# Mutating an antibody interface with WhiB

The binder, an antibody Fv, covered a largely helical surface of the transcriptional regulator WhiB. This surface ran from an acidic edge, across a central stretch of histidine, arginine and proline, to a nonpolar patch bordered by charged side chains.

Target sequence: MENWRDHAMCRDEDPDLFFPIGNTGPALVQTEQAKAICHRCPVQTRCLEWAMDTGQAIGVWGGTSEAERRSLQRRRARAGRTPG

Starting Fv: VH: EVQLLESGGGLVQPGGSLRLSCAASGFTFSSYDMSWVRQAPGKGLEWVSSIYSKRGKTYYADSVKGRFTISRDNSKNTLYLQMNSLRAEDTAVYYCARDYYDESGTYSKFAVWGQGTTVTVSS VL: QAVLTQPASLSASPGASASLTCTLRSGLNVELYIIYWYQQKPGSPPQYLLRYLSDSDKQQGSGVPSRFSGSKDASANAGILLISGLQSEDEADYYCMIGDDFTDVFGGGTKLTVL

Folding the sequences together gives this model.
């Protein structure tokens, strides 16, 4: 398999788009714009998994905000059972 | 209104070829990622191929890789699927599908579907 | 071995609720996947219903009644489509779908009967 990063949609965007500053209107709009790119990205799940595994604390990764990743990390930690 | 209209289906012998077309209207075709999804008689949905508007990258299900080629002609607002080396298991209704997204972050995968065109591969 | 597993059929009474499951194979963690749901009535193309990643990242399709909702059961490694207040028109086939490593994968579908 090729390096999954070669397929990432965000590669062709301004990197700053994925690092909004603040919690105000413009930053919220920027976050949603970054998420939209991630949602259609063919490697979205791989990017999210990488960000969680490497502890990326800031920015939009795999379609998720910082707060969303913290929540997902807590849910991931509790979801230890195999599907039955 | 957004419309997708597939054509080009028919009866073909194993080993044969067909080219499917999907005529698009009501939106800026060149801005949207497009896909083919098929459904064998009495069976479920199977993703076949996608073509992205940005950079024109194409992706294929393993079952069709090397035999099918997705393409688009933005000047004609048309999506294509060239199907070569057809097999009986390729018999299906083939749907053209489009994603939806806007600036607010609303996104829906395969949000708009055509009515489908039927391909029958039979000797 | 199937990436997504859905029960083949489910029956429920008008006015009741139906809970349709979409189980990911072992090795995949449902918490990391956006689960897309589609409805298909006989003779018609599928229609998009909704997607669900988390309560803060979900989206209802245009015109889809609010009685349709998505969730996840992490202990079962499954996405859930809940249909409350079942109506006869909800009788249809329901498919889940995920993106997985450059591909899109559908479940086998559940035929919901309202009787």
């Amino acid at each position: 398999m090729e390096n999954w990063r070669d397929h990432a949609m965000c590669r062709d965007e301004d990197p700053d788009l994925f690092f909004p500053i603040g919690n105000t209107g413009p930053a919220l709009v920027q976050t949603e714009q970054a998420k939209a790119i991630c949602h259609r990205c063919p490697v979205q799940t791989r990017c999210l998994e990488w960000a969680m595994d490497t502890g990326q604390a800031i920015g939009v990764w795999g379609g998720t905000s910082e707060a969303e990743r913290r929540s997902l990390q807590r849910r991931r930690a509790r979801a230890g059972r195999t599907p039955g | 209104e957004v419309q997708l209209l597939e054509s080009g289906g028919g009866l073909v012998q194993p080993g044969g070829s067909l080219r499917l077309s999907c005529a698009a209207s009501g939106f800026t075709f060149s801005s949207y990622d497009m896909s083919w999804v098929r459904q064998a008689p009495g069976k479920g949905l199977e993703w076949v191929s996608s073509i992205y508007s940005k950079r024109g990258k194409t992706y294929y299900a393993d079952s069709v890789k090397g035999r099918f080629t997705i393409s688009r002609d933005n000047s004609k607002n048309t999506l294509y699927l060239q199907m070569n080396s057809l097999r009986a298991e390729d018999t299906a209704v083939y749907y053209c599908a489009r994603d939806y997204y806007d600036e607010s972050g609303t996104y829906s995968k395969f949000a708009v579907w055509g009515q489908g065109t039927t391909v029958t591969v039979s000797s | 071995q199937a990436v997504l597993t859905q029960p083949a059929s489910l029956s429920a009474s008008p006015g009741a609720s139906a809970s349709l499951t979409c189980t990911l194979r072992s090795g995949l963690n449902v918490e990391l996947y956006i689960i897309y749901w589609y409805q298909q009535k006989p003779g018609s193309p599928p229609q998009y219903l909704l997607r669900y990643l988390s309560d803060s990242d979900k989206q209802q399709g245009s015109g889809v009644p609010s009685r349709f909702s998505g969730s996840k059961d992490a202990s079962a490694n499954a996405g859930i489509l809940l249909i409350s207040g079942l109506q006869s028109e909800d009788e249809a086939d329901y498919y889940c779908m995920i993106g997985d490593d450059f591909t899109d994968v559908f479940g086998g579908g559940t035929k919901l009967t309202v009787l």

All structures and binding effects were computed, and none was tested by experiment. HC and LC mark heavy- and light-chain residues, numbered sequentially along each chain; residues without either prefix belong to the target.

Initially, the heavy chain faced D12, E13 and R40, the light chain reached L48, E68 and R75, and both touched H7, H39 and P42. Each design was made from, and compared with, the best so far, called the parent.

## The acidic edge and the helix leading to R40

HC K54R + LC N29S left predicted binding essentially unchanged, and the parent was retained. Arginine preserved the lysine's salt bridge to E13 but lay near the like charge of R40. LC N29 had only grazed R76, so serine had little contact to lose.

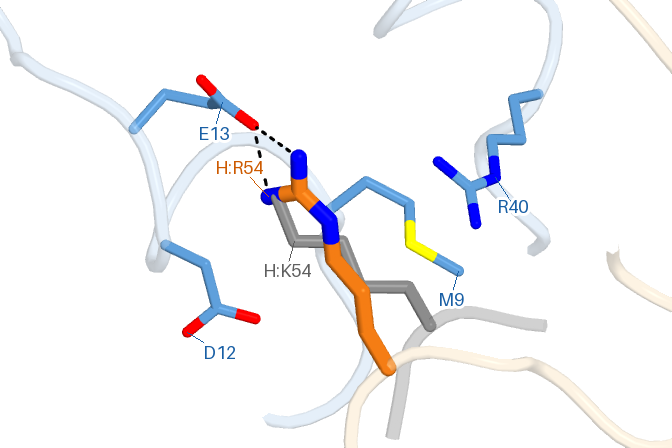
HC K54R beside target D12, E13 and R40, with the old side chain gray, the new one orange and target residues blue. Each close-up shows one of several predicted models, with close polar atoms joined by dashes; the discussion ignores those that don't recur across predictions.

HC Y52D + HC Y107Q gave a predicted loss. HC Y52 had rested against M9 and P42, and HC Y107 against H39 and R40. The variant could not be placed reliably on the target, so the cost of removing these aromatic surfaces could only be inferred.

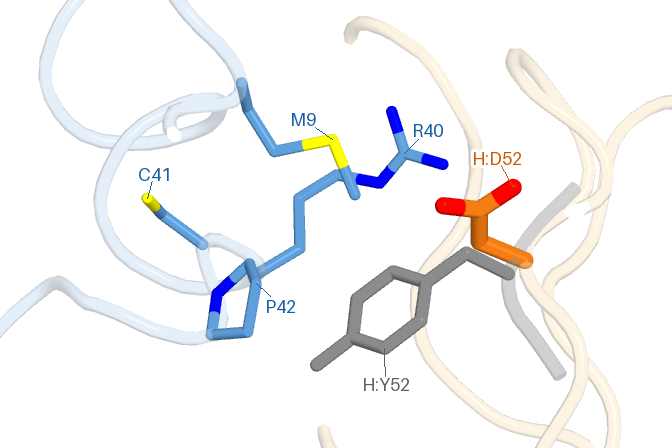
HC Y52D near target M9, R40 and P42.

HC K57R + HC G105Y was superior by the score and became the parent. Both original residues had scarcely reached the target. Arginine now hydrogen-bonded to H7 and the D6 backbone, while tyrosine lay against E32. Either larger side chain may have helped by spanning a gap.

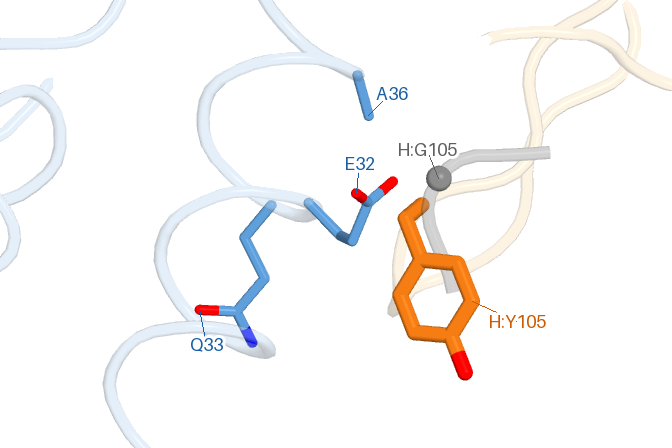
HC G105Y beside target E32, Q33 and A36.

## Around H39, R40 and the charged margins

With HC Y101N + LC Y36Q, predicted binding was reduced. HC Y101 had both packed against and hydrogen-bonded to R40, whereas the shorter asparagine made no lasting contact. LC Y36 had merely brushed H39, making the heavy-chain mutation the likelier cause.

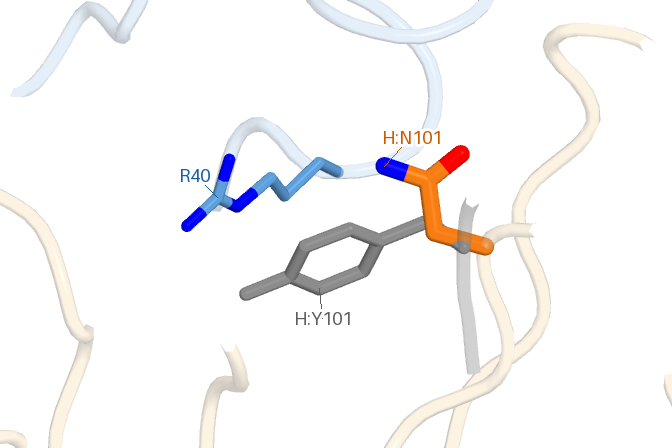
HC Y101N and target R40.

LC Y33A + LC D57L was inferior by the score. Alanine gave up most of the ring's contact with T45. Leucine settled against T64 and E68 and removed a negative charge near the latter, but sacrificed the aspartate's hydrogen bond to H39. Any relief of repulsion was apparently outweighed.

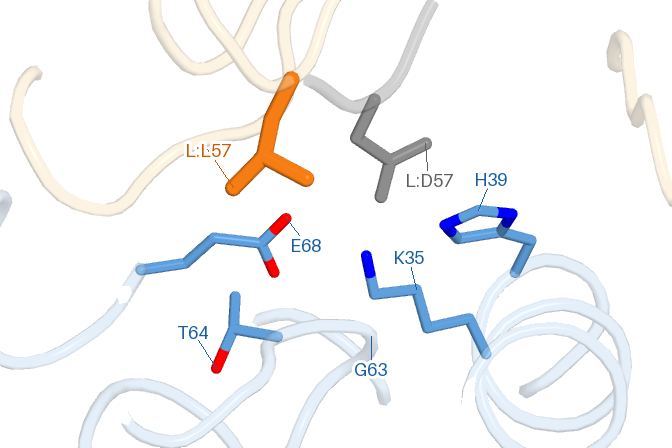
LC D57L among target H39, T64 and E68.

A predicted loss followed from HC K54R + HC S104G. Arginine again paired with E13 close to R40. Glycine hardly touched A36, but neighboring HC Y101 and HC Y107 lost their packing as HC Y100 moved against H39 and R40. Since HC K54R had been tolerated earlier, the flexible glycine may have unsettled this loop.

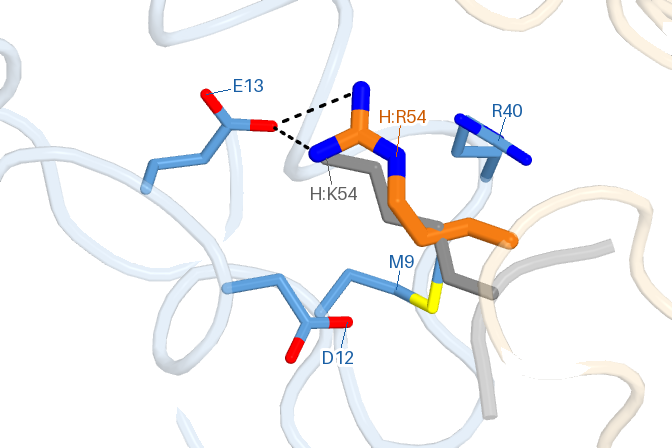
HC K54R with target M9, D12, E13 and R40.

HC Y52M + LC E31S produced a large predicted loss. In the parent, the tyrosine had covered M9 and P42 and hydrogen-bonded to the R40 backbone, while the glutamate paired with R75. Methionine lacks the hydroxyl and serine the charge, although the modeled complex was too uncertain to show their contacts.

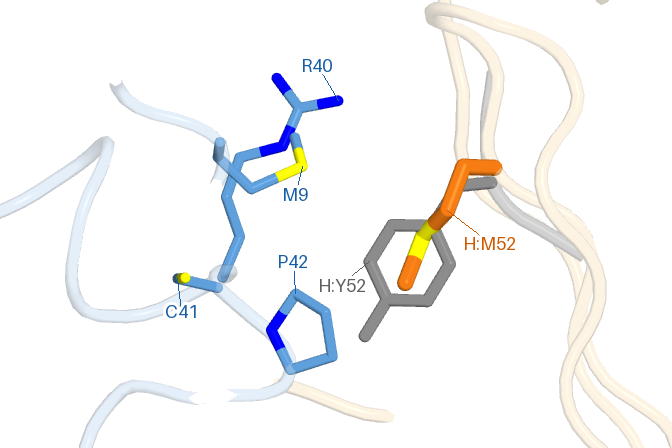
HC Y52M near target M9, R40 and P42.

HC R55Y + HC Y107T reduced predicted binding. The new tyrosine still touched D12 but could not replace arginine's salt bridge, and the small threonine no longer reached H39 or R40. Both losses plausibly contributed.

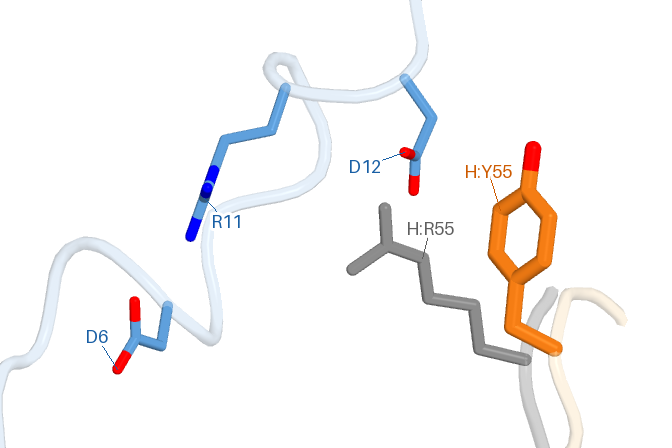
HC R55Y beside target D6, R11 and D12.

## The H7 and P42 patch

HC D33S + HC Y59W was far inferior by the score. The aspartate had formed a salt bridge with R40, and the tyrosine had fitted against H7 and P42, hydrogen-bonding to the histidine. No dependable binding geometry emerged, leaving lost charge and excess bulk as possible explanations.

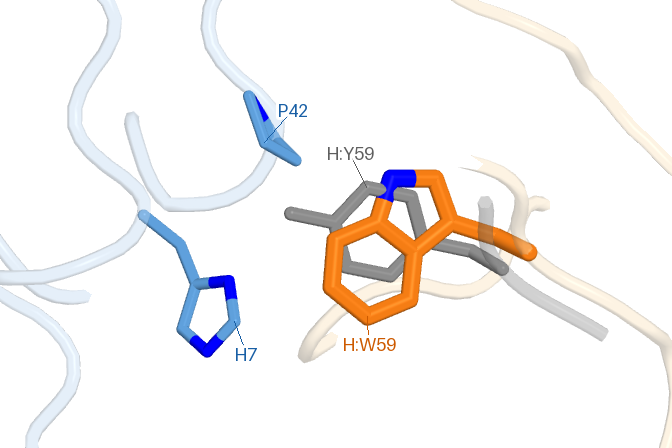
HC Y59W at target H7 and P42.

LC E31D + LC F102L brought a large predicted gain, and both mutations were carried forward. The shorter aspartate kept the salt bridge to R75 and touched L72. Leucine retained the phenylalanine's contact with H7 but exchanged W4 and V43 for P42, with which it formed a backbone-to-backbone hydrogen bond. Smaller side chains may have allowed a closer fit, though their contributions were not separated.

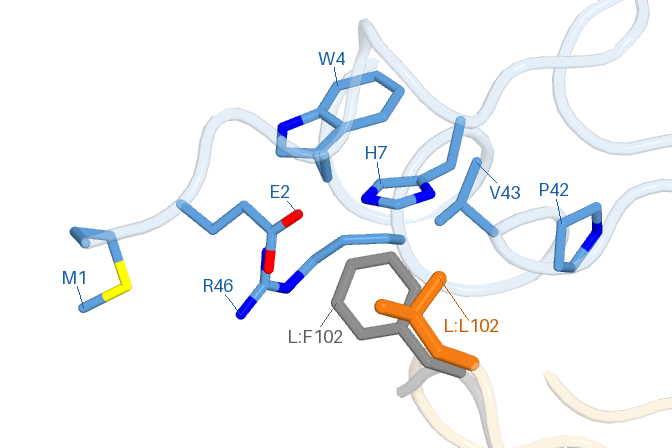
LC F102L among target W4, H7, P42 and V43.

For HC Y59R + HC Y101F, the result was a predicted loss. Arginine kept contact with P42 but lost the tyrosine's packing and hydrogen bond at H7. Phenylalanine, lacking a hydroxyl, lost the hydrogen bond to R40 and most of the packing too. Both tyrosines seemed to use ring and hydroxyl together.

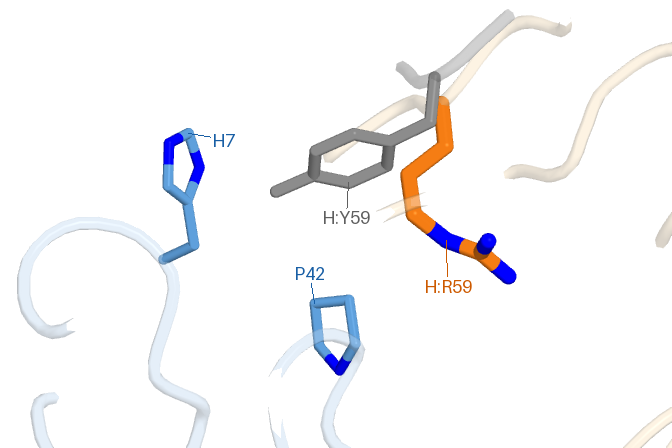
HC Y59R at target H7 and P42.

HC R57E + HC Y59V greatly reduced predicted binding. Glutamate traded arginine's hydrogen bond to the D6 backbone for one to H7, while valine made no consistent contact. Removing the ring from H7 and P42 was probably costly, and a negative charge may have suited the acidic edge poorly.

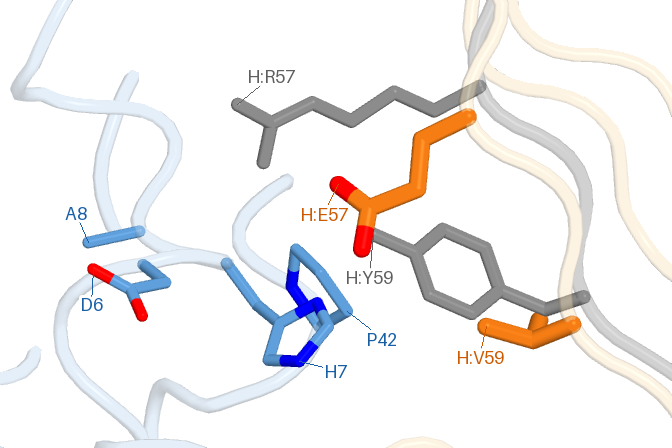
HC R57E + HC Y59V near target D6, H7 and P42.

## The light-chain face and the E32 rim

LC R51S + LC D101Y scored far below the parent. The framework arginine had only skimmed H39, and serine made no stable contact. Tyrosine spread over W4, V43 and R46 but removed the aspartate's salt bridge to R46, suggesting that added packing was a poor substitute for charge pairing.

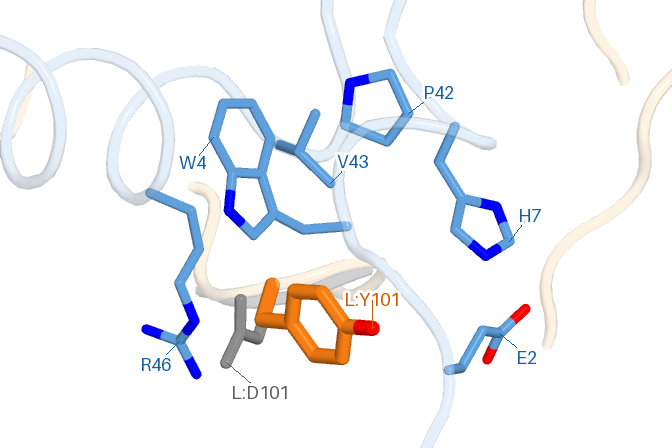
LC D101Y beside target W4, V43 and R46.

LC R51L + LC S54R led to a large predicted loss. Leucine gave up a marginal contact with H39, while the new arginine gained a salt bridge to E68, so the contacts did not explain the result. Both designs replacing LC R51 fared badly, hinting at a structural role for that residue.

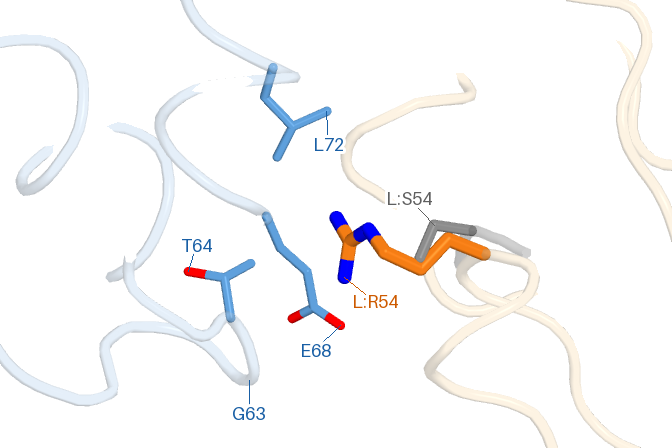
LC S54R near target T64, E68 and L72.

HC Y105F + LC L53F improved predicted binding and supplied the next parent. HC F105 lost the tyrosine's hydrogen bond to Q33 but extended its packing from E32 and Q33 to V29. LC F53 lay against L48 and T64, where leucine had barely reached the surface, and LC D57 gained a salt bridge to K35. Better nonpolar coverage at either site could account for the gain.

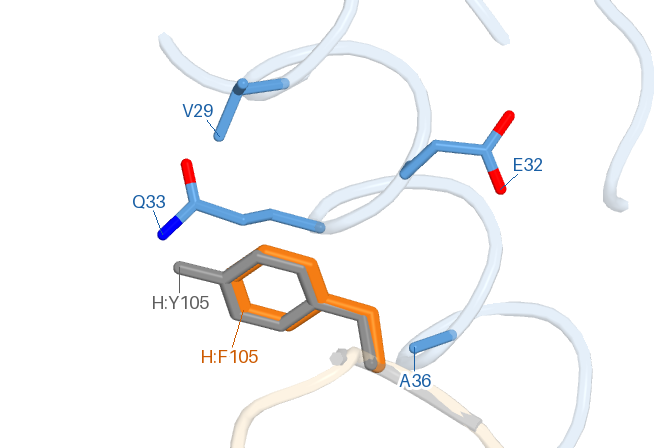
HC Y105F beside target V29, E32 and Q33.

HC S104G + LC Y33N was inferior by the score. Asparagine replaced ring packing on T45 with a hydrogen bond. Glycine again only grazed A36, while HC Y101 lost its packing on R40 and HC F105 on V29. A looser loop, the missing ring or both may have been responsible.

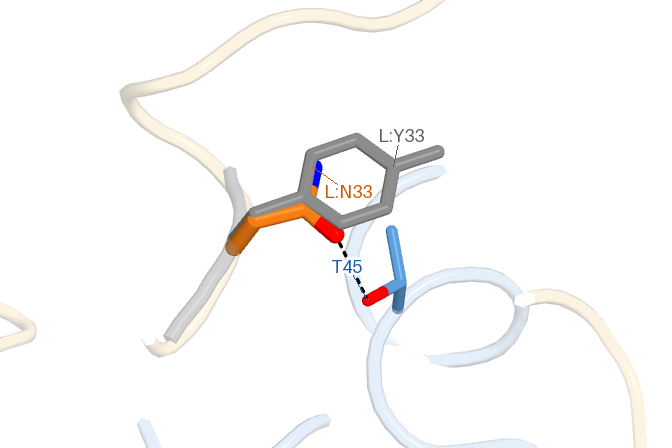
LC Y33N and target T45.

## What the WhiB surface favored

The best design carried HC K57R + HC G105F + LC E31D + LC L53F + LC F102L and was far superior to the start by the score.

Final Fv: VH: EVQLLESGGGLVQPGGSLRLSCAASGFTFSSYDMSWVRQAPGKGLEWVSSIYSKRGRTYYADSVKGRFTISRDNSKNTLYLQMNSLRAEDTAVYYCARDYYDESFTYSKFAVWGQGTTVTVSS VL: QAVLTQPASLSASPGASASLTCTLRSGLNVDLYIIYWYQQKPGSPPQYLLRYFSDSDKQQGSGVPSRFSGSKDASANAGILLISGLQSEDEADYYCMIGDDLTDVFGGGTKLTVL

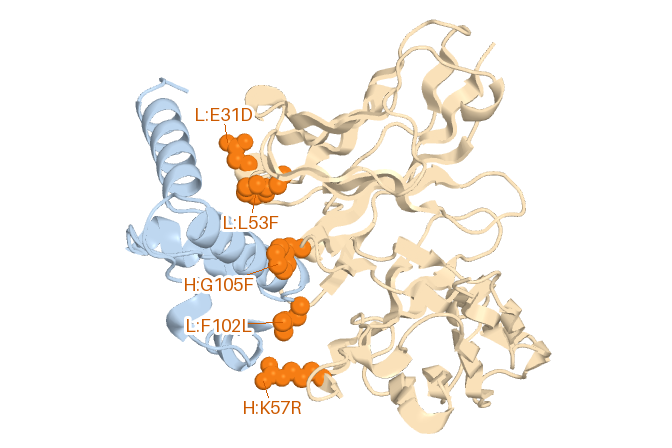
The final complex, with the target pale blue, the binder pale orange and side chains that differ from the start as orange spheres.

The predictions favored an aromatic center: HC Y52 and HC Y59 around M9, H7 and P42, and HC Y101 and HC Y107 along H39 and R40. Leucine suited LC 102 beside P42, while phenylalanines at HC 105 and LC 53 extended the packing toward V29 and L48. Complementary charges completed the interface, with HC K54, HC R55 and HC R57 at the acidic edge, and HC D33, LC D31, LC D57 and LC D101 paired with R40, R75, K35 and R46, respectively.

The predictions disfavored designs that replaced the central tyrosines or LC Y33, broke those salt bridges, substituted LC R51 or put glycine at HC 104. Because mutations came in pairs, each single-position preference remained an inference.